# Side-chain swaps in a minibinder against adenosylcobinamide kinase

The starting design is a 70-residue minibinder that lays its second and third helices across adenosylcobinamide kinase from Eubacteriales, covering several strands, a helix and nearby loops.

Target sequence: MILVIGARASGKLDYVKSLGYSDTDIANGVLDGRKVVYNLQNVVFRDPENAPNLLDELLQKEVVVCDEVGSGVIPLERGERLAREAAGRLCIQLAKRASRVVRLVCGLATIIKE

Starting design: SEMKPLTRAEFERMMRLMRLFRRAPEKMSDREFLEVADLQFRMWVETGDDAYLRAYQEVQAVLIRKRAAQ

Predicted complex (target, then binder):
């Protein structure tokens, strides 16, 4: 499984497509039978308490794509803080288990693990 | 395979770059921003300590602003 992490508009989708995936391979903000999970943070945000239970299914994916959450803005609601923490904890477990970890910033890709 | 812990040399490099970042970020190259951000992210994954996540986010925010001004 390849983990791709970066801020919104950092080039994550272009990176996924450069690996050979098409739009039909990509599950956007949902977790289903498709090969690529995009916007994983949106899956987590809908039910943060369930985030740890997603790990085994996510590890079977070819690519998992997540926004970096928490950049620069203090959440106004407790629920937003809990969801951000759940996404971060899941991201740590994914990064430890992934065969490759790619970080994107401003269209620049760095490979943190491979 | 697991993400490897930082070596002592990598940790010391991260600390040197963070001191430069705090003192004079305008003297840092894009490569130095990317390097210290990667090291902070790796420390966050290794330790679970959110102090490394916050440092990573600070560095990234400055790099993003720097590149937007070019």
């Amino acid at each position: 499984m390849i983990l791709v992490i970066g801020a919104r508009a950092s080039g994550k989708l272009d990176y996924v497509k450069s690996l050979g995936y098409s739009d039909t391979d990509i599950a956007n903000g949902v977790l289903d039978g498709r090969k690529v999970v995009y916007n994983l943070q949106n899956v987590v945000f809908r039910d943060p308490e369930n985030a740890p239970n997603l790990l085994d299914e996510l590890l079977q994916k070819e690519v998992v794509v997540c926004d970096e959450v928490g950049s620069g803005v203090i959440p106004l609601e407790r629920g937003e803080r809990l969801a951000r923490e759940a996404a971060g904890r899941l991201c740590i477990q994914l990064a430890k288990r992934a065969s490759r970890v790619v970080r994107l910033v401003c269209g620049l890709a760095t490979i943190i693990k491979e | 395979s697991e993400m490897k812990p930082l070596t002592r040399a990598e940790f010391e490099r991260m600390m040197r770059l963070m001191r430069l970042f705090r003192r004079a970020p305008e003297k840092m190259s894009d490569r130095e921003f990317l390097e210290v951000a990667d090291l902070q992210f790796r420390m966050w994954v290794e330790t679970g300590d959110d102090a490394y996540l916050r440092a990573y986010q600070e560095v990234q925010a400055v790099l993003i602003r720097k590149r937007a001004a070019q």

On the binder's helix 2, L34, D38, F41 and R42 meet the target's strands around I5, R103, T110 and I112, while W44 and V45 rest against the target helix carrying G88 through K96. Helix 3 runs from the target's E68 and V69 past R103 and V105 to C106. The binder's N-terminal loop lies beside the target's I112 and K113.

Nothing here is measured: both the structures and the effects on binding are computed predictions. Each trial makes one swap in the working design, the best so far, and is compared with it.

## Trial 1: W44I

The binder's W44, on helix 2, lies against G88, C91 and I92 of the target helix. What happens when isoleucine takes its place?

Result: Predicted binding is greatly reduced, and the binder can no longer be placed reliably. Glycine has no side chain, so the target's G88 probably leaves a hollow that a broad indole ring covers and isoleucine cannot. W44 stays.

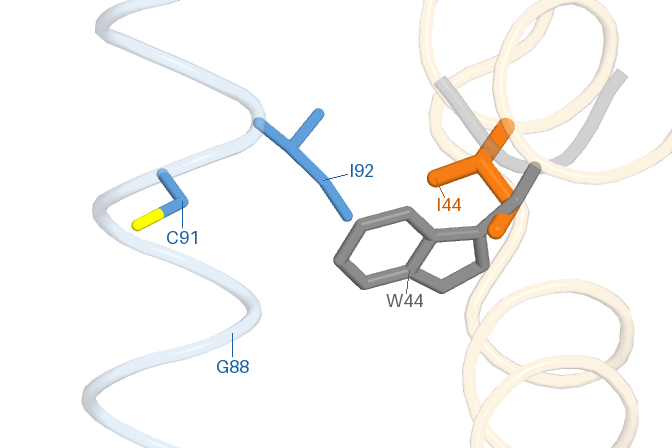
W44I beside the target's G88, C91 and I92, with the old side chain gray, the new one orange and target residues blue. Each close-up shows one of several predicted models, with close polar atoms joined by dashes; a bond that most other predictions lack is treated as absent in the text.

## Trial 2: K4E

K4, in the binder's N-terminal loop, makes no lasting contact with the target. Does reversing its charge matter?

Result: The variant comes out far behind in the prediction, with no dependable binding position, so K4 is kept. The contacts do not explain this outcome.

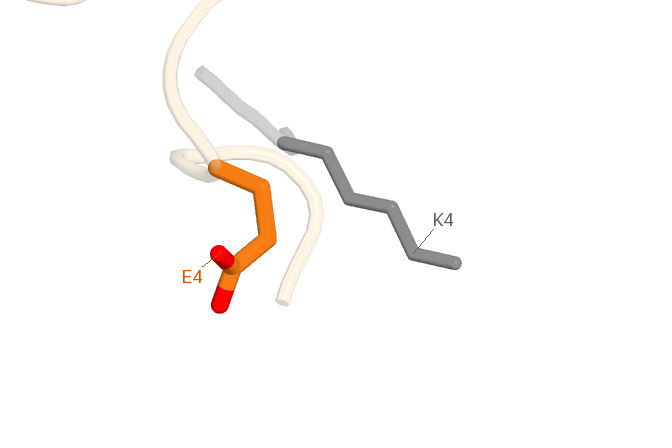
K4E, with the variant laid onto the earlier design's pose and no target residue near enough to draw.

## Trial 3: Y56A

Y56, on the binder's helix 3, hydrogen-bonds to the target's E68 and leans on both E68 and R103. What follows from trimming it to alanine?

Result: Predicted binding is greatly improved, and Y56A enters the working design. The alanine only grazes the target's R103. The binder's F41 now reaches R103, and its R67 reaches the target's L108, although L34 loses a backbone hydrogen bond to R103 and L63 eases away from the target's V105. The tyrosine may have crowded this charged patch, costing more than its hydrogen bond supplied.

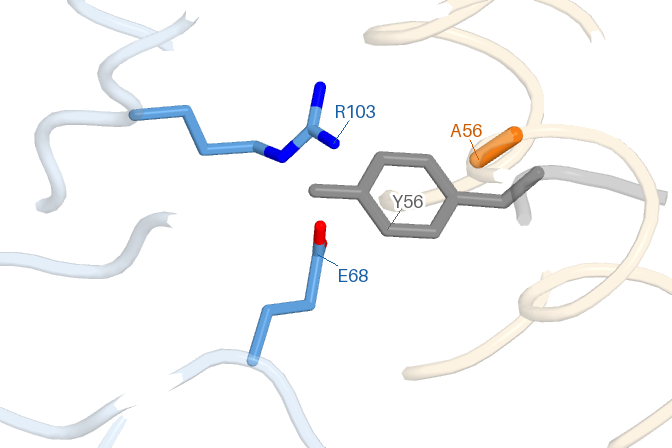
Y56A with the target's E68 and R103.

## Trial 4: R67Y

Near the end of helix 3, the binder's R67 lies along the target's C106 and L108. How does tyrosine fare there?

Result: This variant is expected to be a much weaker binder and is set aside. Its placement is uncertain, so no new contacts can be read. A rigid ring may be unable to follow the surface as arginine's flexible chain does.

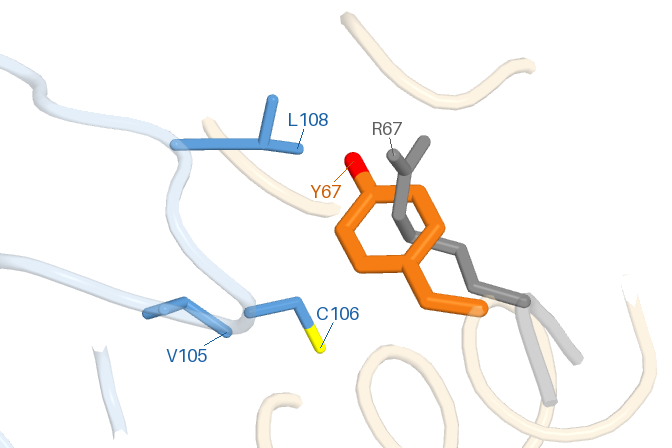
R67Y laid onto the earlier design's pose, with the target's V105, C106 and L108.

## Trial 5: Q57F

In the working design, Q57 on helix 3 just brushes the target loop at E68, V69 and G70. What does phenylalanine do here?

Result: Predicted binding falls sharply, and no trustworthy arrangement of the complex emerges. A loop offering backbone groups and an acid plausibly suits a polar amide better than a bulky nonpolar ring. Q57 remains.

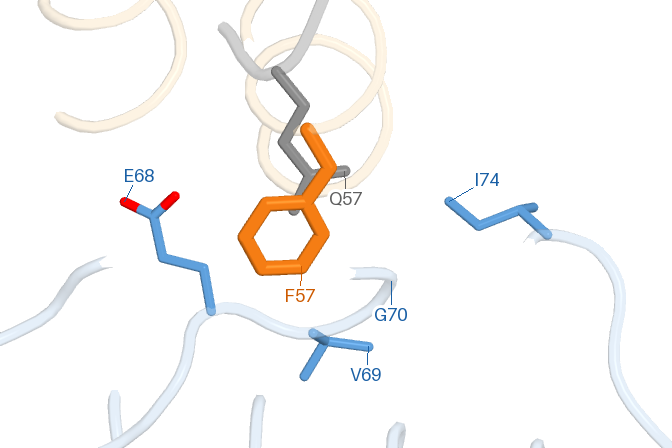
Q57F near the target's E68, V69, G70 and I74.

## Trial 6: R67F

The binder's R67 still contacts the target's C106 and L108. What about phenylalanine, which lacks tyrosine's hydroxyl?

Result: The swap lands far behind in the prediction and is dropped. The binder shifts, putting F67 against the target's K96, and its L34, F41 and W44 lose touch with the target's L108, I112 and C91, respectively. Since both aromatics fare badly, the likely trouble is the ring itself or the loss of arginine's charge and reach.

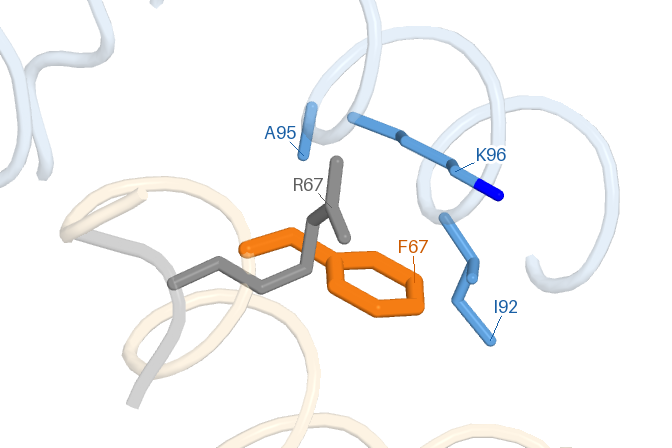
R67F with the target's I92, A95 and K96, the old binder laid onto the new pose.

## Trial 7: D38E

D38, on the binder's helix 2, forms a salt bridge with the target's R103, hydrogen-bonds to T110 and touches I112. What if the same charge sits one carbon farther out?

Result: Predicted binding is reduced, so D38 stays. Glutamate touches the target's T110 and I112 but makes neither polar link. Among other losses, the binder's Q60 gives up its hydrogen bond to the target's E68. The longer chain probably carries the carboxylate out of line with its partners.

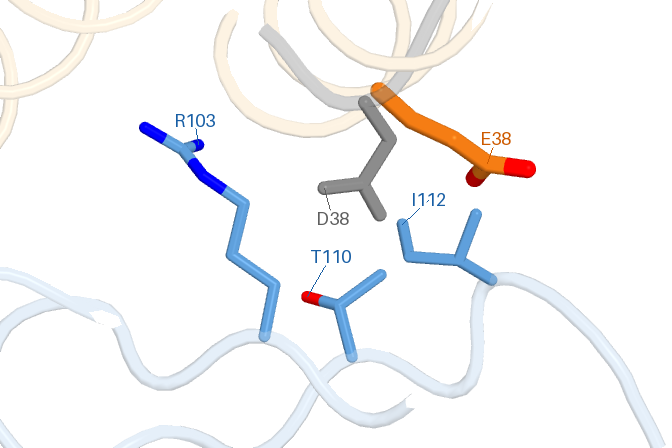
D38E among the target's R103, T110 and I112.

## Trial 8: Q60M

From helix 3, the binder's Q60 hydrogen-bonds to the target's E68 and R103 and rests on V105. How does methionine, similar in size but nonpolar, compare?

Result: A much weaker binder is predicted, and the swap is discarded. Methionine keeps only the V105 contact, and the binder's D38 loses its salt bridge to the target's R103. New contacts from the binder's D50 and R54 to the target's S71 and G72 do not compensate. A position between charged residues appears to need a polar tip.

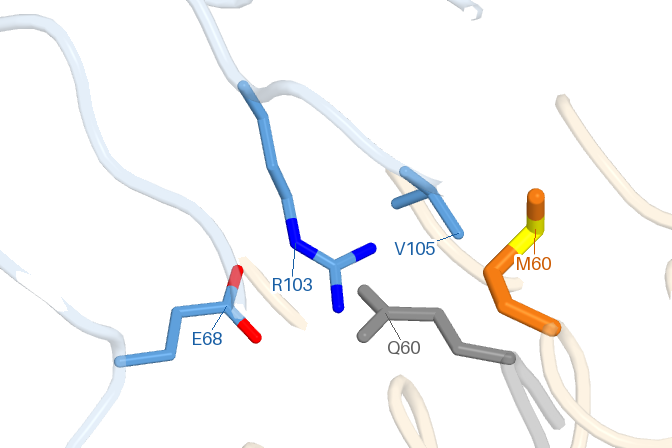
Q60M with the target's E68, R103 and V105.

## Trial 9: D38L

Leucine branches much as aspartate does, but has no charge. What happens when it replaces the binder's D38, which engages the target's R103, T110 and I112?

Result: Predicted binding is greatly reduced, and aspartate is retained. Leucine touches only the target's I112, and the binder's L34 comes away from the target's V105 and T110. Losing both the salt bridge and the hydrogen bond likely loosens this stretch of helix 2.

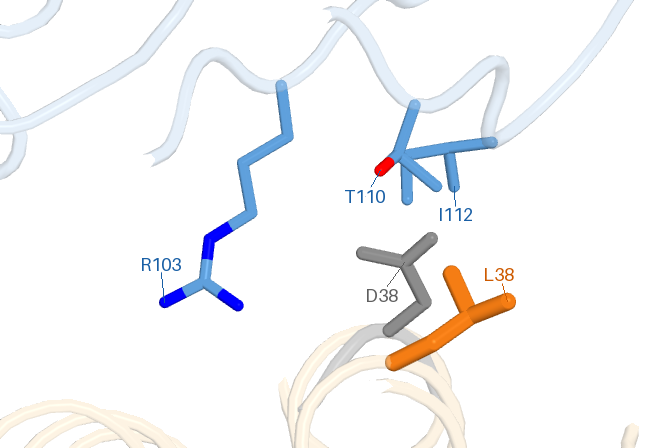
D38L beside the target's R103, T110 and I112.

## Trial 10: L34S

The binder's L34, on helix 2, sits against V105, L108 and T110 on the target's strands. What is the effect of a small, polar serine?

Result: The variant trails far behind in the prediction, so L34 stays. Serine finds no stable contact, and the binder's D38 loses its polar links to the target's R103 and T110. Leucine seems both to cover a largely nonpolar patch and to steady the aspartate one turn away.

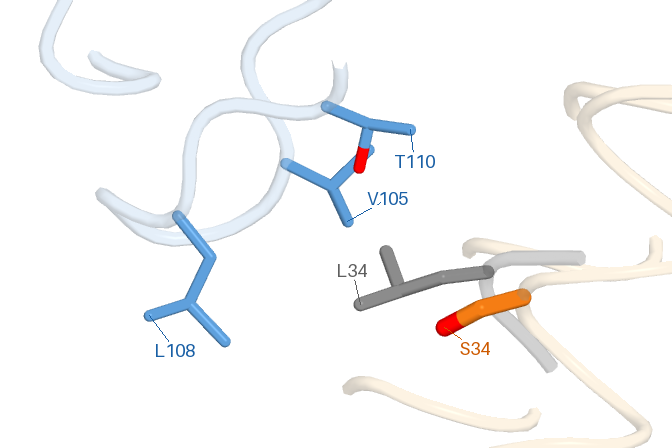
L34S with the target's V105, L108 and T110.

## Trial 11: L63V

L63, on the binder's helix 3, now only skims the target's V105. How does the shorter valine do?

Result: It is expected to make a far weaker binder and is not kept. Valine has no steady partner, and the binder's L34 slips off the target's L108 and T110. Leucine's light contact hardly explains so large an effect. Valine, which branches next to the backbone, may suit the helix less well.

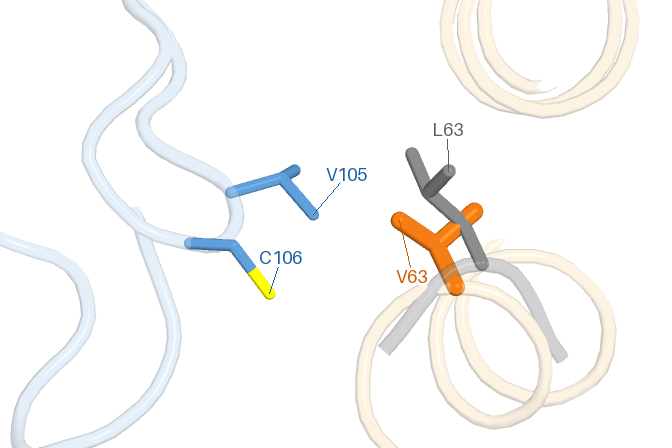
L63V near the target's V105 and C106.

## Trial 12: V45W

The binder's V45, on helix 2, meets A95 and K96 of the target helix. What comes of enlarging it to tryptophan?

Result: Predicted binding drops steeply, leaving the binder's position unresolved. The two helices probably approach too closely to admit an indole ring. V45 is kept.

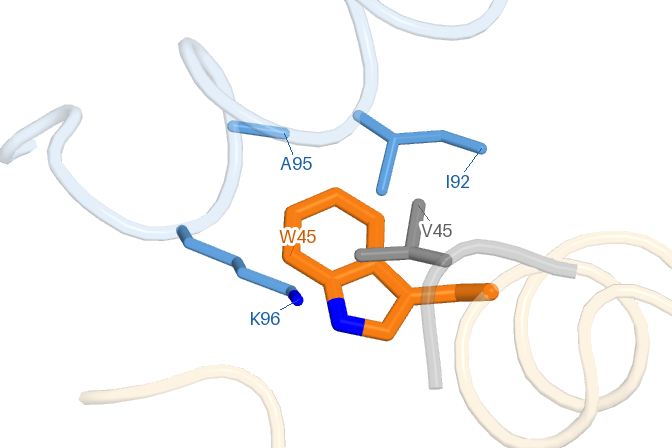
V45W with the target's I92, A95 and K96.

## Trial 13: W44L

The binder's W44 still covers the target's G88, C91 and I92. How does leucine, which favors helices more than isoleucine does, fare in its place?

Result: Leucine also comes out far behind in the prediction, without a reliable placement, and W44 remains. Taken together, the two swaps suggest that this site depends on tryptophan's large, flat surface and that hydrophobicity alone is not enough.

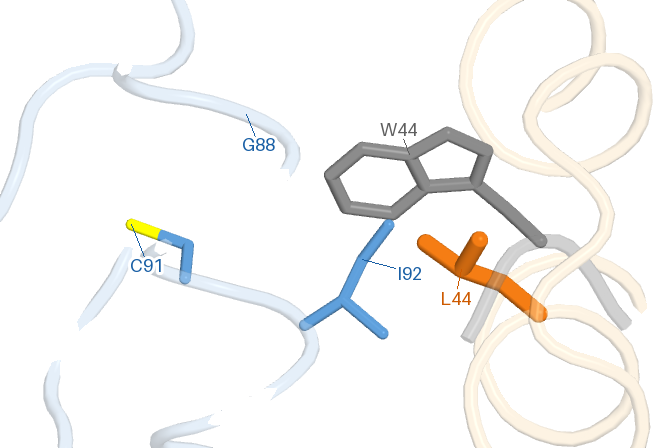
W44L against the target's G88, C91 and I92.

## Trial 14: L53M

L53, on the binder's helix 3, presses against the target's E68. What changes with an unbranched methionine?

Result: Predicted binding is improved, and L53M joins Y56A in the working design. Methionine lightly touches the target's E68 and V69. The binder's F41 gains contact with the target's V101, while its W44 loses the target's C91. A more flexible side chain may let the binder settle more comfortably beside the loop.

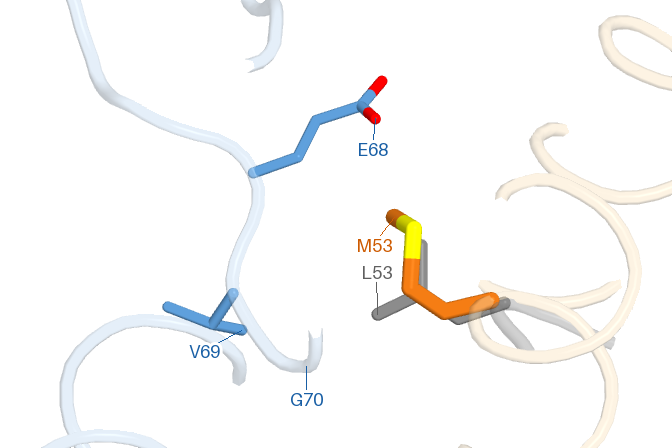
L53M beside the target's E68, V69 and G70.

## Trial 15: D38E

With M53 in place, the binder's D38 still pairs with the target's R103, hydrogen-bonds to T110 and touches I112. How does glutamate fare in this setting?

Result: The variant is again expected to be a weaker binder and is set aside. Glutamate retains only the I112 contact, and the binder's L34 loses the target's L108 and T110. The repeat supports the idea that length matters here even when charge is preserved.

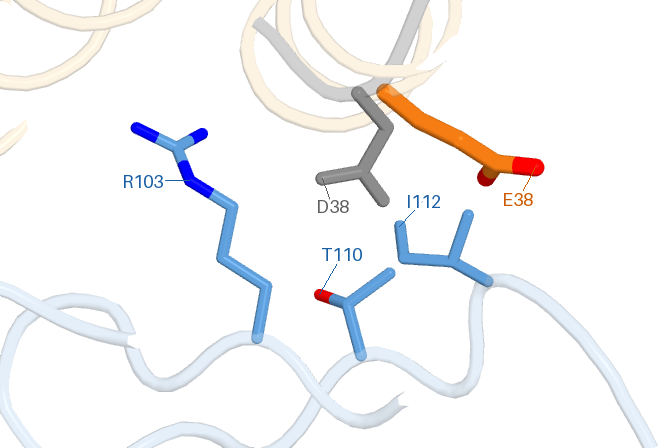
D38E with the target's R103, T110 and I112.

## Trial 16: Q60D

The binder's Q60 hydrogen-bonds to the target's oppositely charged E68 and R103 and touches V105. What does a negatively charged aspartate do between them?

Result: It comes out ahead in the prediction, and Q60D is carried forward. Aspartate forms a salt bridge with the target's R103 and keeps the V105 contact, while the binder's D38 gives up its own bridge to R103. The new pairing apparently outweighs both that loss and the nearby negative charge of the target's E68. Methionine here could offer the arginine no such partner.

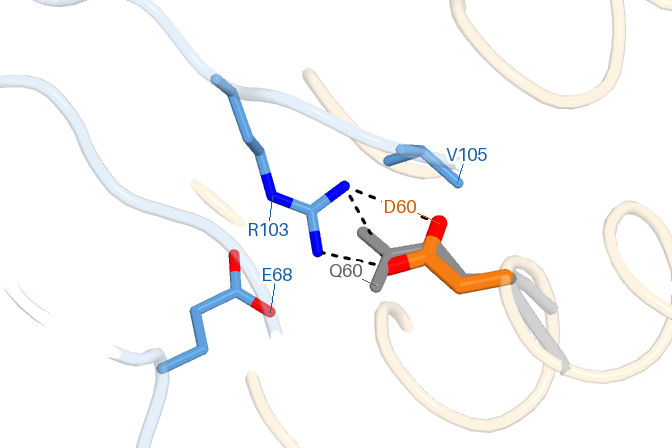
Q60D among the target's E68, R103 and V105.

## Trial 17: D38L

The binder's D38 now has no salt bridge, though it hydrogen-bonds to the target's T110 and lies against T110 and I112. How does leucine compare now?

Result: Predicted binding is reduced, and D38 stays. Leucine touches both residues but cannot make the hydrogen bond. The binder's M3 also loses the target's A95, and its L34 loses V105 and T110. The setback is smaller than in trial 9, perhaps because the binder's D60 now partners the target's R103.

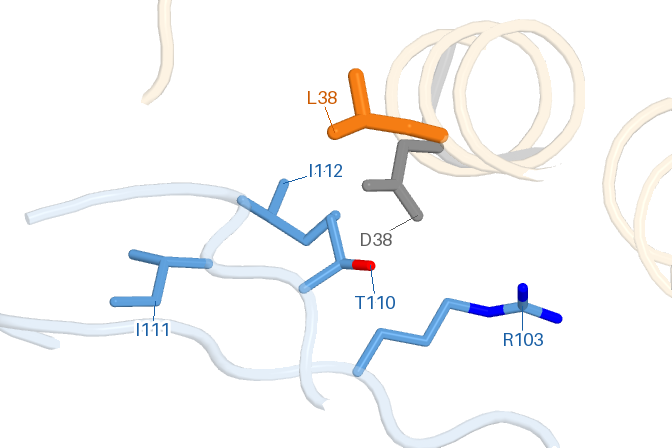
D38L near the target's R103, T110, I111 and I112.

## Trial 18: E2Y

E2, in the binder's N-terminal loop, makes glancing contact with the target's K96 and K113. What is the effect of tyrosine?

Result: Predicted binding is essentially unchanged, and the working design keeps E2. Tyrosine merely brushes the target's K96, R97 and K113, so neither side chain seems to engage closely enough to matter.

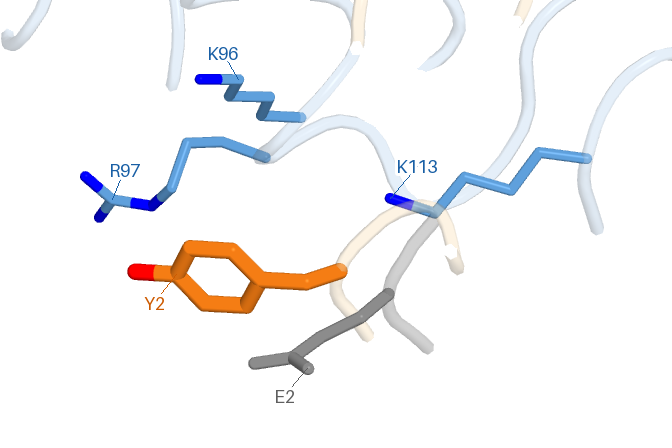
E2Y with the target's K96, R97 and K113.

## The final design: L53M/Y56A/Q60D

The best design of the series carries L53M/Y56A/Q60D, all on helix 3. It is expected to be a much stronger binder than the start, and its interface is predicted with confidence.

Final sequence: SEMKPLTRAEFERMMRLMRLFRRAPEKMSDREFLEVADLQFRMWVETGDDAYMRAAQEVDAVLIRKRAAQ

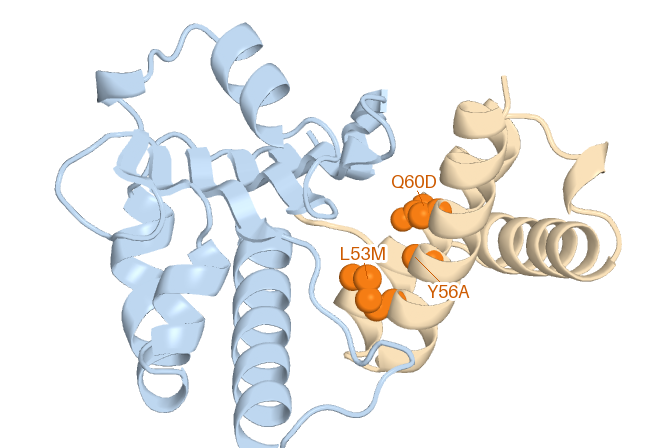
The whole final complex, with the target pale blue, the binder pale orange and the side chains of L53M/Y56A/Q60D as orange spheres.

## What this target wants from a binder

On the binder's helix 2, the predictions favor nonpolar side chains sized to their sites: tryptophan at 44 over the target's G88 and I92, compact valine at 45 against A95 and K96, and leucine at 34 on V105, L108 and T110. Position 38 does best as aspartate, hydrogen-bonded to the target's T110. The binder's M3, F41, R42 and I64 add further packing, though no swap tests them.

On helix 3, facing the target's E68 and R103, the predictions favor flexible methionine at 53, small alanine at 56, and aspartate at 60 to pair with the arginine.

They argue against aromatic rings at binder positions 45, 56, 57 and 67, smaller side chains at 34 and 44, nonpolar ones at 38 and 60, and a longer acid at 38. They also favor keeping the binder's K4 and L63, where a swap can greatly reduce predicted binding despite little direct contact with the target.